The target was a DUF3892 domain-containing protein from Enterobacteriaceae.

Target sequence: MSTYYVYAVHYDSTHSHIEQLKVAQNGCSFIYWSRQEVVNRIYRRTDEFITAVATGNGNYERGALVIIDPVDGIYYLKTVADWTTRDNLGSLPEY

Starting antibody Fv, numbered sequentially along each chain: VH: EVQLQQSGVELVRAGSSVKMSCKASGYDITKYFTNWVKQRPGQGLEWIGYNYAKEGITAYNEKFKGKTTLTVDKSSSTAYMQLRSLTSEDSAVYFCARDMLLDEPEPREYWGQGTTLTVSS VL: DIQMTQIPSSLSASLGDRVSISCRASQDISKYLNWYQQKPDGTIKLLIYFASILLSGVPSRFSGSGSGTDYSLTISNLEQEDIATYFCQQLFSQAGTFGGGTKLEIK

Structure prediction before any mutation:
Amino acid sequence: MSTYYVYAVHYDSTHSHIEQLKVAQNGCSFIYWSRQEVVNRIYRRTDEFITAVATGNGNYERGALVIIDPVDGIYYLKTVADWTTRDNLGSLPEY
Amino acid sequence: EVQLQQSGVELVRAGSSVKMSCKASGYDITKYFTNWVKQRPGQGLEWIGYNYAKEGITAYNEKFKGKTTLTVDKSSSTAYMQLRSLTSEDSAVYFCARDMLLDEPEPREYWGQGTTLTVSS
Amino acid sequence: DIQMTQIPSSLSASLGDRVSISCRASQDISKYLNWYQQKPDGTIKLLIYFASILLSGVPSRFSGSGSGTDYSLTISNLEQEDIATYFCQQLFSQAGTFGGGTKLEIK
């Protein structure tokens, strides 16, 4: 199982759903994956995704585990202990 | 029609190896994970591992590392599981299963019928 | 490994009954839980994923619920075809662990 850090997210035009995530393994180039690709990788247990929390000076620390929360046929991405019914990866930068 | 057809009953001697097959039809075997599951008589199910040929990924349950090798042959649309150094503990029914993609309109898993392995001393 | 404790190990009920099967995980699995049916002939199929989502074609008398560590499968209005062994499986960790199974018989 590989660990990817989530650095930023891209919402749809209505700001309702995450469409794309900016991710990277430690020390690797960024990859831009769709929400569905990330959902599939979590569900299939190939990868884990952890938010990257900026600490300043261009540095990051390990944030929270990203999980799938299915609600009414939609697979939302959220952090552990988040009880919302929408995508919620904390205060990650948007692009 | 999606189907997984497994090889038949295997009778093998302790200490030898066996290679079971799981032939996929009705889908591209490389697009989905092929999982393998063990069921001993009177016991529950144990996940062995999976192979995902599109990305060259294989993962194993720690209990089965060194015991098993999972492969996929795209040209024959067949997944294989090899068990080595067989003991009576390896006597079981072994299933292959295709996982599901959550982005499909009707996600569905498919299971093979199982291969019964009996290891004799 | 995440252990899955499934109870009861066997269950006998009448046609038309409502029964429930319980699975408890050794840690929070965030609803990453499947329910499987294994018919007496050995065939296995997935009934429910993410604790509560029925696969297409599964009868609506099957339902799943739960969160955190505690999950259940409920079968209402039991039918003869429901004779089977039922398994839960957690999918939170890579080594997806199964419960011990519940053998359902109709008396």

All structures and binding effects described here were computed rather than measured.

The first mutant carried heavy p.Ile57Val, at a CDR-H2 position with no stable target contact. The predicted hold of the binder on the target was essentially unchanged, and the starting design remained the reference, the best design so far. Valine made no stable contact either, so the lost methyl group probably mattered little.

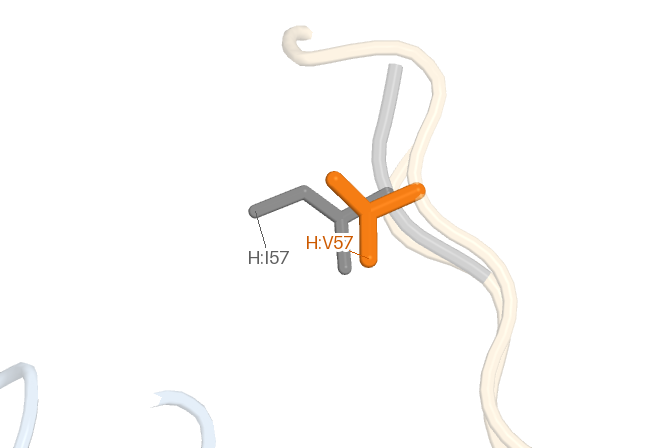
Heavy p.Ile57Val, with no target residue near enough to draw; close-ups show the old side chain in gray, the new in orange and target residues in blue. Each close-up shows one of several predicted models, with close polar atoms joined by dashes; the text follows the consensus of the predictions, so the two can differ.

Light p.Leu55Ile altered a CDR-L2 leucine that also lacked a lasting contact. Its predicted affinity came out about even with the reference, which was retained. Isoleucine did not engage the target. Heavy Tyr52 gained packing against target Arg44 in both this mutant and the previous one, suggesting a contact specific to neither mutation.

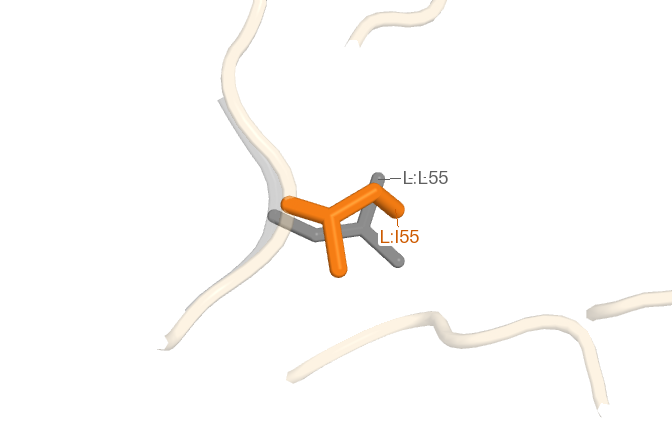
Light p.Leu55Ile, with no target residue within drawing range.

Light p.Phe92Tyr added a hydroxyl to a CDR-L3 ring that rested on target Leu65. It produced a loss in predicted binding and was discarded. Tyrosine left Leu65 for target Arg45, while light Tyr32 lost its contact with target Ile42 and its hydrogen bond to the target Ile68 backbone. Despite new heavy-chain hydrogen bonds, the more polar ring seemed to have unsettled a hydrophobic patch.

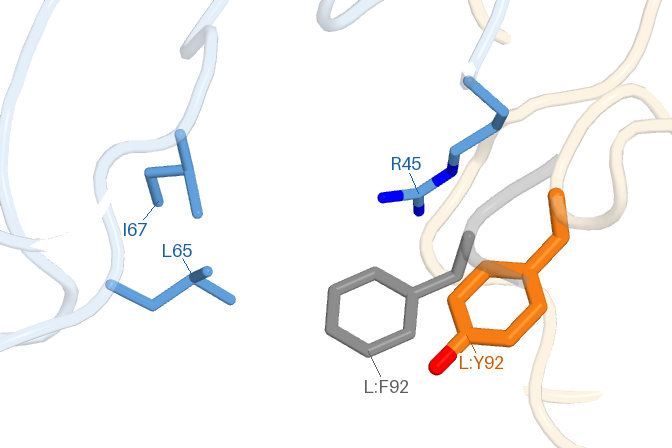
Light p.Phe92Tyr beside target Arg45, Leu65 and Ile67.

Light p.Tyr32Ile replaced the CDR-L1 tyrosine that lay against target Ile42 and Ile68 and hydrogen-bonded to the Ile68 backbone. The mutation was a large loss for predicted binding and was dropped. The mutant could not be placed reliably on the target, so its contacts were unknown. A short, β-branched side chain may have fitted the site poorly.

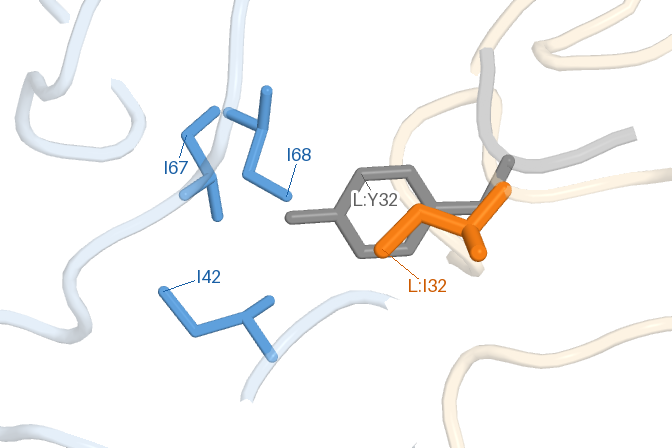
Light p.Tyr32Ile with target Ile42, Ile67 and Ile68.

Light p.Ala95Thr enlarged a CDR-L3 residue that only grazed target Arg45. The modelled grip on the target stayed about the same, and alanine was kept. Threonine likewise just brushed Arg45, apparently finding no partner for its hydroxyl.

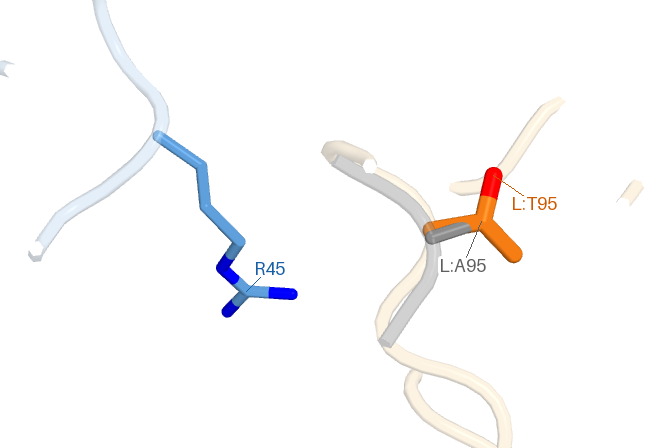
Light p.Ala95Thr near target Arg45.

Light p.Tyr32Met returned to the tyrosine contacting target Ile42 and Ile68. Its predicted affinity came out ahead, and this mutant became the reference. Methionine gave up the hydrogen bond but packed against target Ile42 and Tyr43. Light Ser30, light Leu91 and heavy Tyr50 gained contacts with target Ile67, Tyr43 and Thr46, respectively. A flexible, unbranched side chain may have let the surrounding loops settle closer.

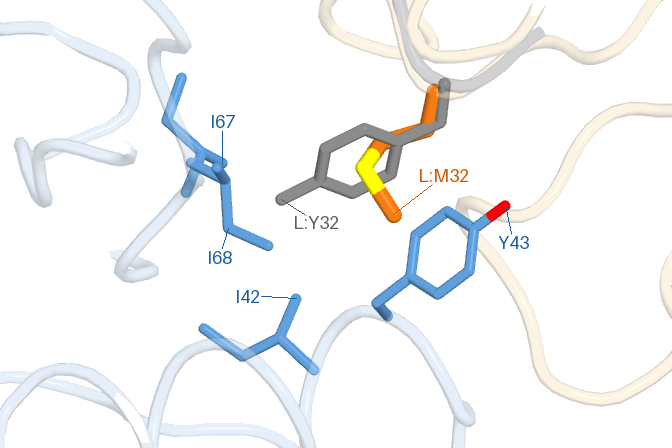
Light p.Tyr32Met among target Ile42, Tyr43, Ile67 and Ile68.

Heavy p.Asp99Glu lengthened a CDR-H3 residue that formed a salt bridge with target Arg44. It produced a gain in predicted binding and was carried forward. Glutamate paired with target Arg45 instead, while heavy Glu55 switched from target Arg41 to Arg44, escaping the like charge of target Glu37. Heavy Ile57 gained packing on target Thr46, although heavy Leu101 lost its contact with Arg44. The extra methylene probably allowed each of the adjacent arginines its own acidic partner.

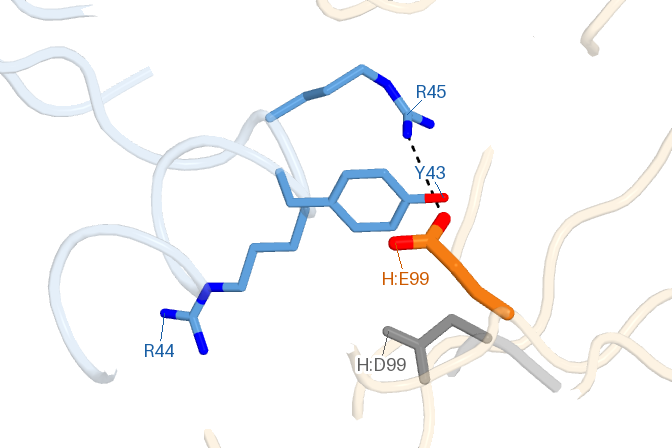
Heavy p.Asp99Glu with target Tyr43, Arg44 and Arg45.

Light p.Met32Phe placed a ring where methionine now leaned on target Tyr43. This was a large loss for predicted binding, and methionine stayed. Phenylalanine contacted target Ile42 and Ile68, as tyrosine had, but light Ser30 lost target Ile67. The ring plausibly imposed tyrosine's rigid bulk without its compensating hydrogen bond.

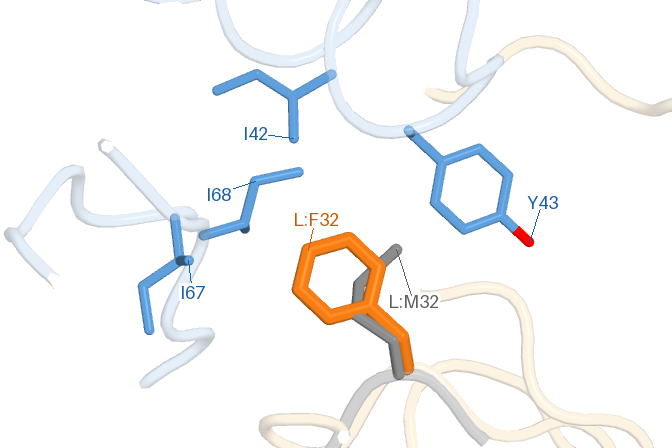
Light p.Met32Phe with target Ile42, Tyr43, Ile67 and Ile68.

Light p.Gln94Phe changed a CDR-L3 glutamine that made two hydrogen bonds to target Arg45, one through its own backbone and one to the arginine's backbone. The predicted hold loosened, and the mutation was not kept. Only the bond from the binder's backbone survived, consistent with removal of the side-chain amide. The heavy Glu99 salt bridge and heavy Ile57 packing also disappeared, suggesting that glutamine helped to position the binder on this target loop.

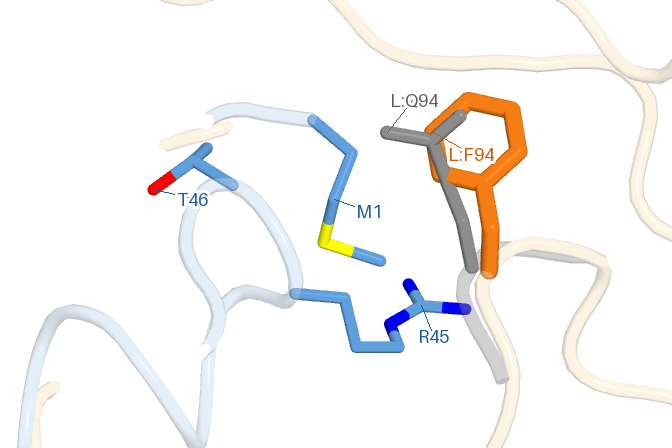
Light p.Gln94Phe near target Met1, Arg45 and Thr46.

Light p.Ser30His enlarged the CDR-L1 serine lying against target Ile67. In predicted affinity the mutant came out ahead, and it became the reference. Histidine kept Ile67 and also reached target Val80, while light Tyr49 gained packing on target Tyr75. The imidazole ring probably covered hydrophobic surface that serine was too small to span.

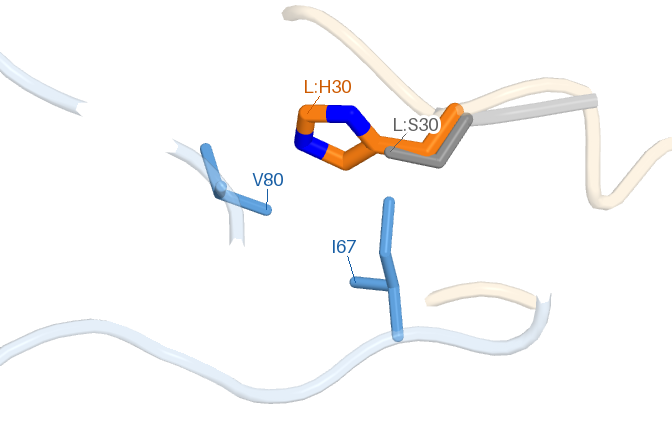
Light p.Ser30His beside target Ile67 and Val80.

Light p.Met32Tyr restored the original residue where methionine by now only skimmed target Tyr43. It produced no net change in predicted binding, so methionine was retained. Tyrosine packed against target Ile42, Ile67 and Ile68 and recovered its hydrogen bond to the Ile68 backbone. Methionine's earlier advantage thus appeared to depend on the surrounding sequence, and the contacts alone did not explain the tie.

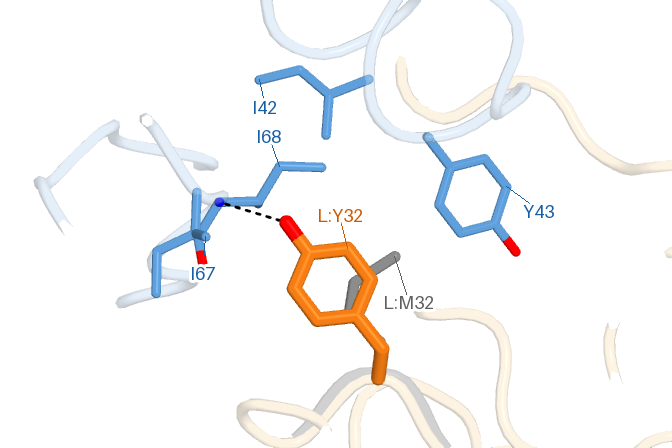
Light p.Met32Tyr among target Ile42, Tyr43, Ile67 and Ile68.

Light p.Ala95Val altered an alanine that had no persistent target contact in this reference. It was predicted to be binding-neutral and was not adopted. Valine made no lasting contact either, which, together with the threonine result, suggested a peripheral position tolerant of small substitutions.

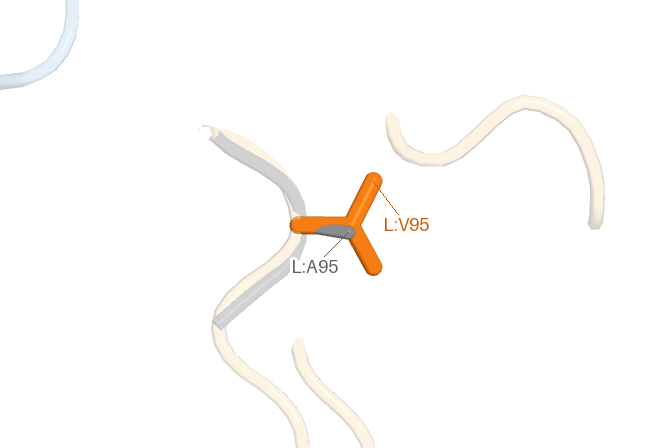
Light p.Ala95Val, with no target residue close enough to show.

Light p.Phe50Trp enlarged the CDR-L2 ring nestled against target Tyr43, Ile68, Pro70 and Tyr75. The predicted hold loosened sharply, and phenylalanine was kept. Tryptophan retained the other partners but lost Tyr75. Neither a new salt bridge from light Lys31 to target Asp69 nor packing of heavy Glu99 on Tyr43 made up the deficit. The indole was probably too large for a site that phenylalanine already filled.

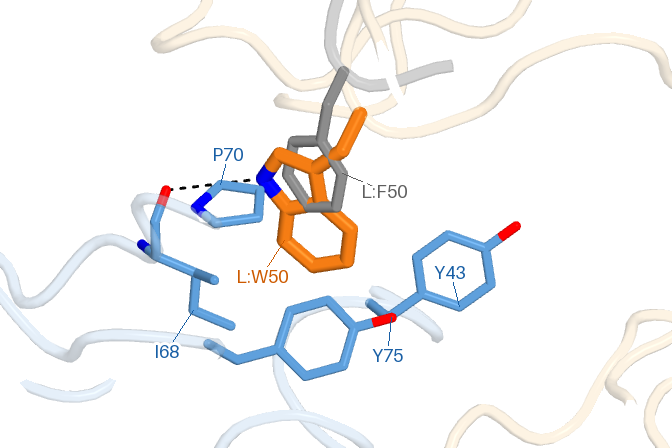
Light p.Phe50Trp with target Tyr43, Ile68, Pro70 and Tyr75.

Light p.Tyr49Asn replaced a framework tyrosine that both packed against and hydrogen-bonded to target Tyr75. Its predicted affinity came out behind, leaving the reference in place. Asparagine preserved a hydrogen bond but not the packing, and new heavy-chain contacts with target Tyr43 and Arg44 did not compensate. The aromatic surface therefore seemed to contribute in its own right.

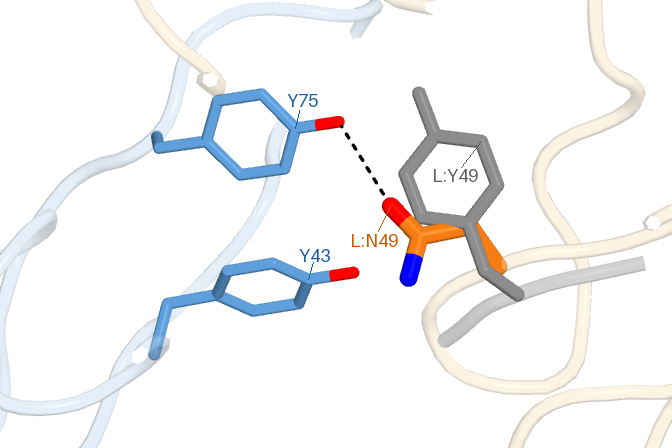
Light p.Tyr49Asn near target Tyr43 and Tyr75.

Light p.Leu55Ile was introduced again in the current reference, where leucine still made no stable contact. It produced no net change in predicted binding and was set aside. Isoleucine again failed to engage the target, presumably making the two isomers interchangeable.

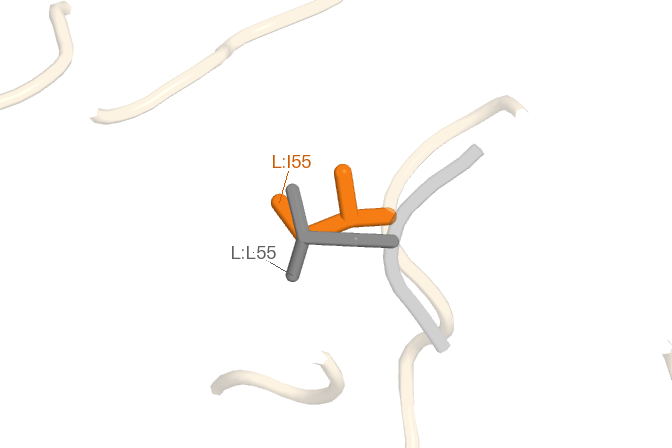
Light p.Leu55Ile, with no target residue near enough to appear.

Heavy p.Asp103Ser shortened a CDR-H3 aspartate that touched target Gln36 and hydrogen-bonded to target Asn40. The mutation was binding-neutral in the prediction, and aspartate stayed. Serine kept the Gln36 contact without the hydrogen bond, suggesting that this bond, perhaps in competition with water, added little.

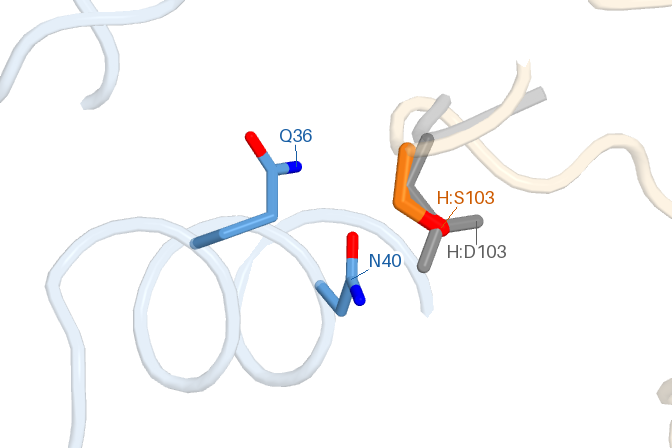
Heavy p.Asp103Ser beside target Gln36 and Asn40.

Light p.Tyr49Arg put a positive charge in place of the ring that packed against and hydrogen-bonded to target Tyr75. The modelled hold loosened greatly, and the mutation was discarded. Arginine made no stable contact, and heavy Tyr50 lost its hydrogen bond to the target Arg45 backbone. Losing both interactions with Tyr75, where asparagine had lost only one, plausibly explained the larger penalty.

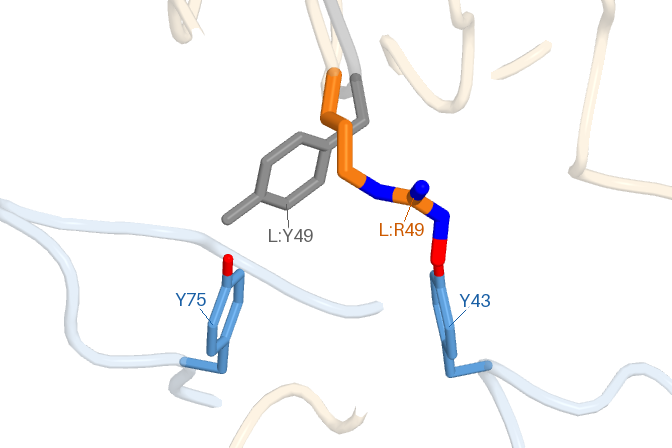
Light p.Tyr49Arg near target Tyr43 and Tyr75.

The best design combined heavy p.Asp99Glu with light p.Ser30His and p.Tyr32Met. It was predicted to bind far better than the starting design, with a confidently modelled interface.

Final sequence: VH: EVQLQQSGVELVRAGSSVKMSCKASGYDITKYFTNWVKQRPGQGLEWIGYNYAKEGITAYNEKFKGKTTLTVDKSSSTAYMQLRSLTSEDSAVYFCAREMLLDEPEPREYWGQGTTLTVSS VL: DIQMTQIPSSLSASLGDRVSISCRASQDIHKMLNWYQQKPDGTIKLLIYFASILLSGVPSRFSGSGSGTDYSLTISNLEQEDIATYFCQQLFSQAGTFGGGTKLEIK

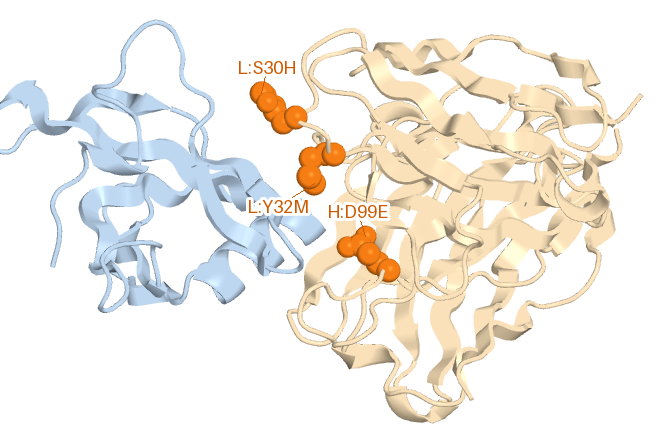
The final complex, with the target in pale blue, the binder in pale orange and side chains differing from the start as orange spheres.

Overall, the predictions favored a binder that met the target's adjacent arginines with acids and its hydrophobic surface with well-fitted side chains. Target Arg44 and Arg45 were best served by heavy Glu55 and Glu99, with the amide of light Gln94 bonding to the Arg45 backbone. The surface formed by target Tyr43, Ile68, Pro70 and Tyr75 favored phenylalanine at light 50 and, at light 49, a tyrosine offering both packing and a hydrogen bond. Heavy Met100 and Leu102 also covered Tyr43, but were never varied. Target Leu65 suited the nonpolar ring of light Phe92, and target Ile67 and Val80 suited histidine at light 30. Light 32 accepted flexible methionine or hydrogen-bonding tyrosine.

The predictions argued against isoleucine or phenylalanine at light 32, asparagine or arginine at light 49, tryptophan at light 50, tyrosine at light 92 and phenylalanine at light 94. The modest substitutions tried at heavy 57 and 103 and light 55 and 95 made little predicted difference.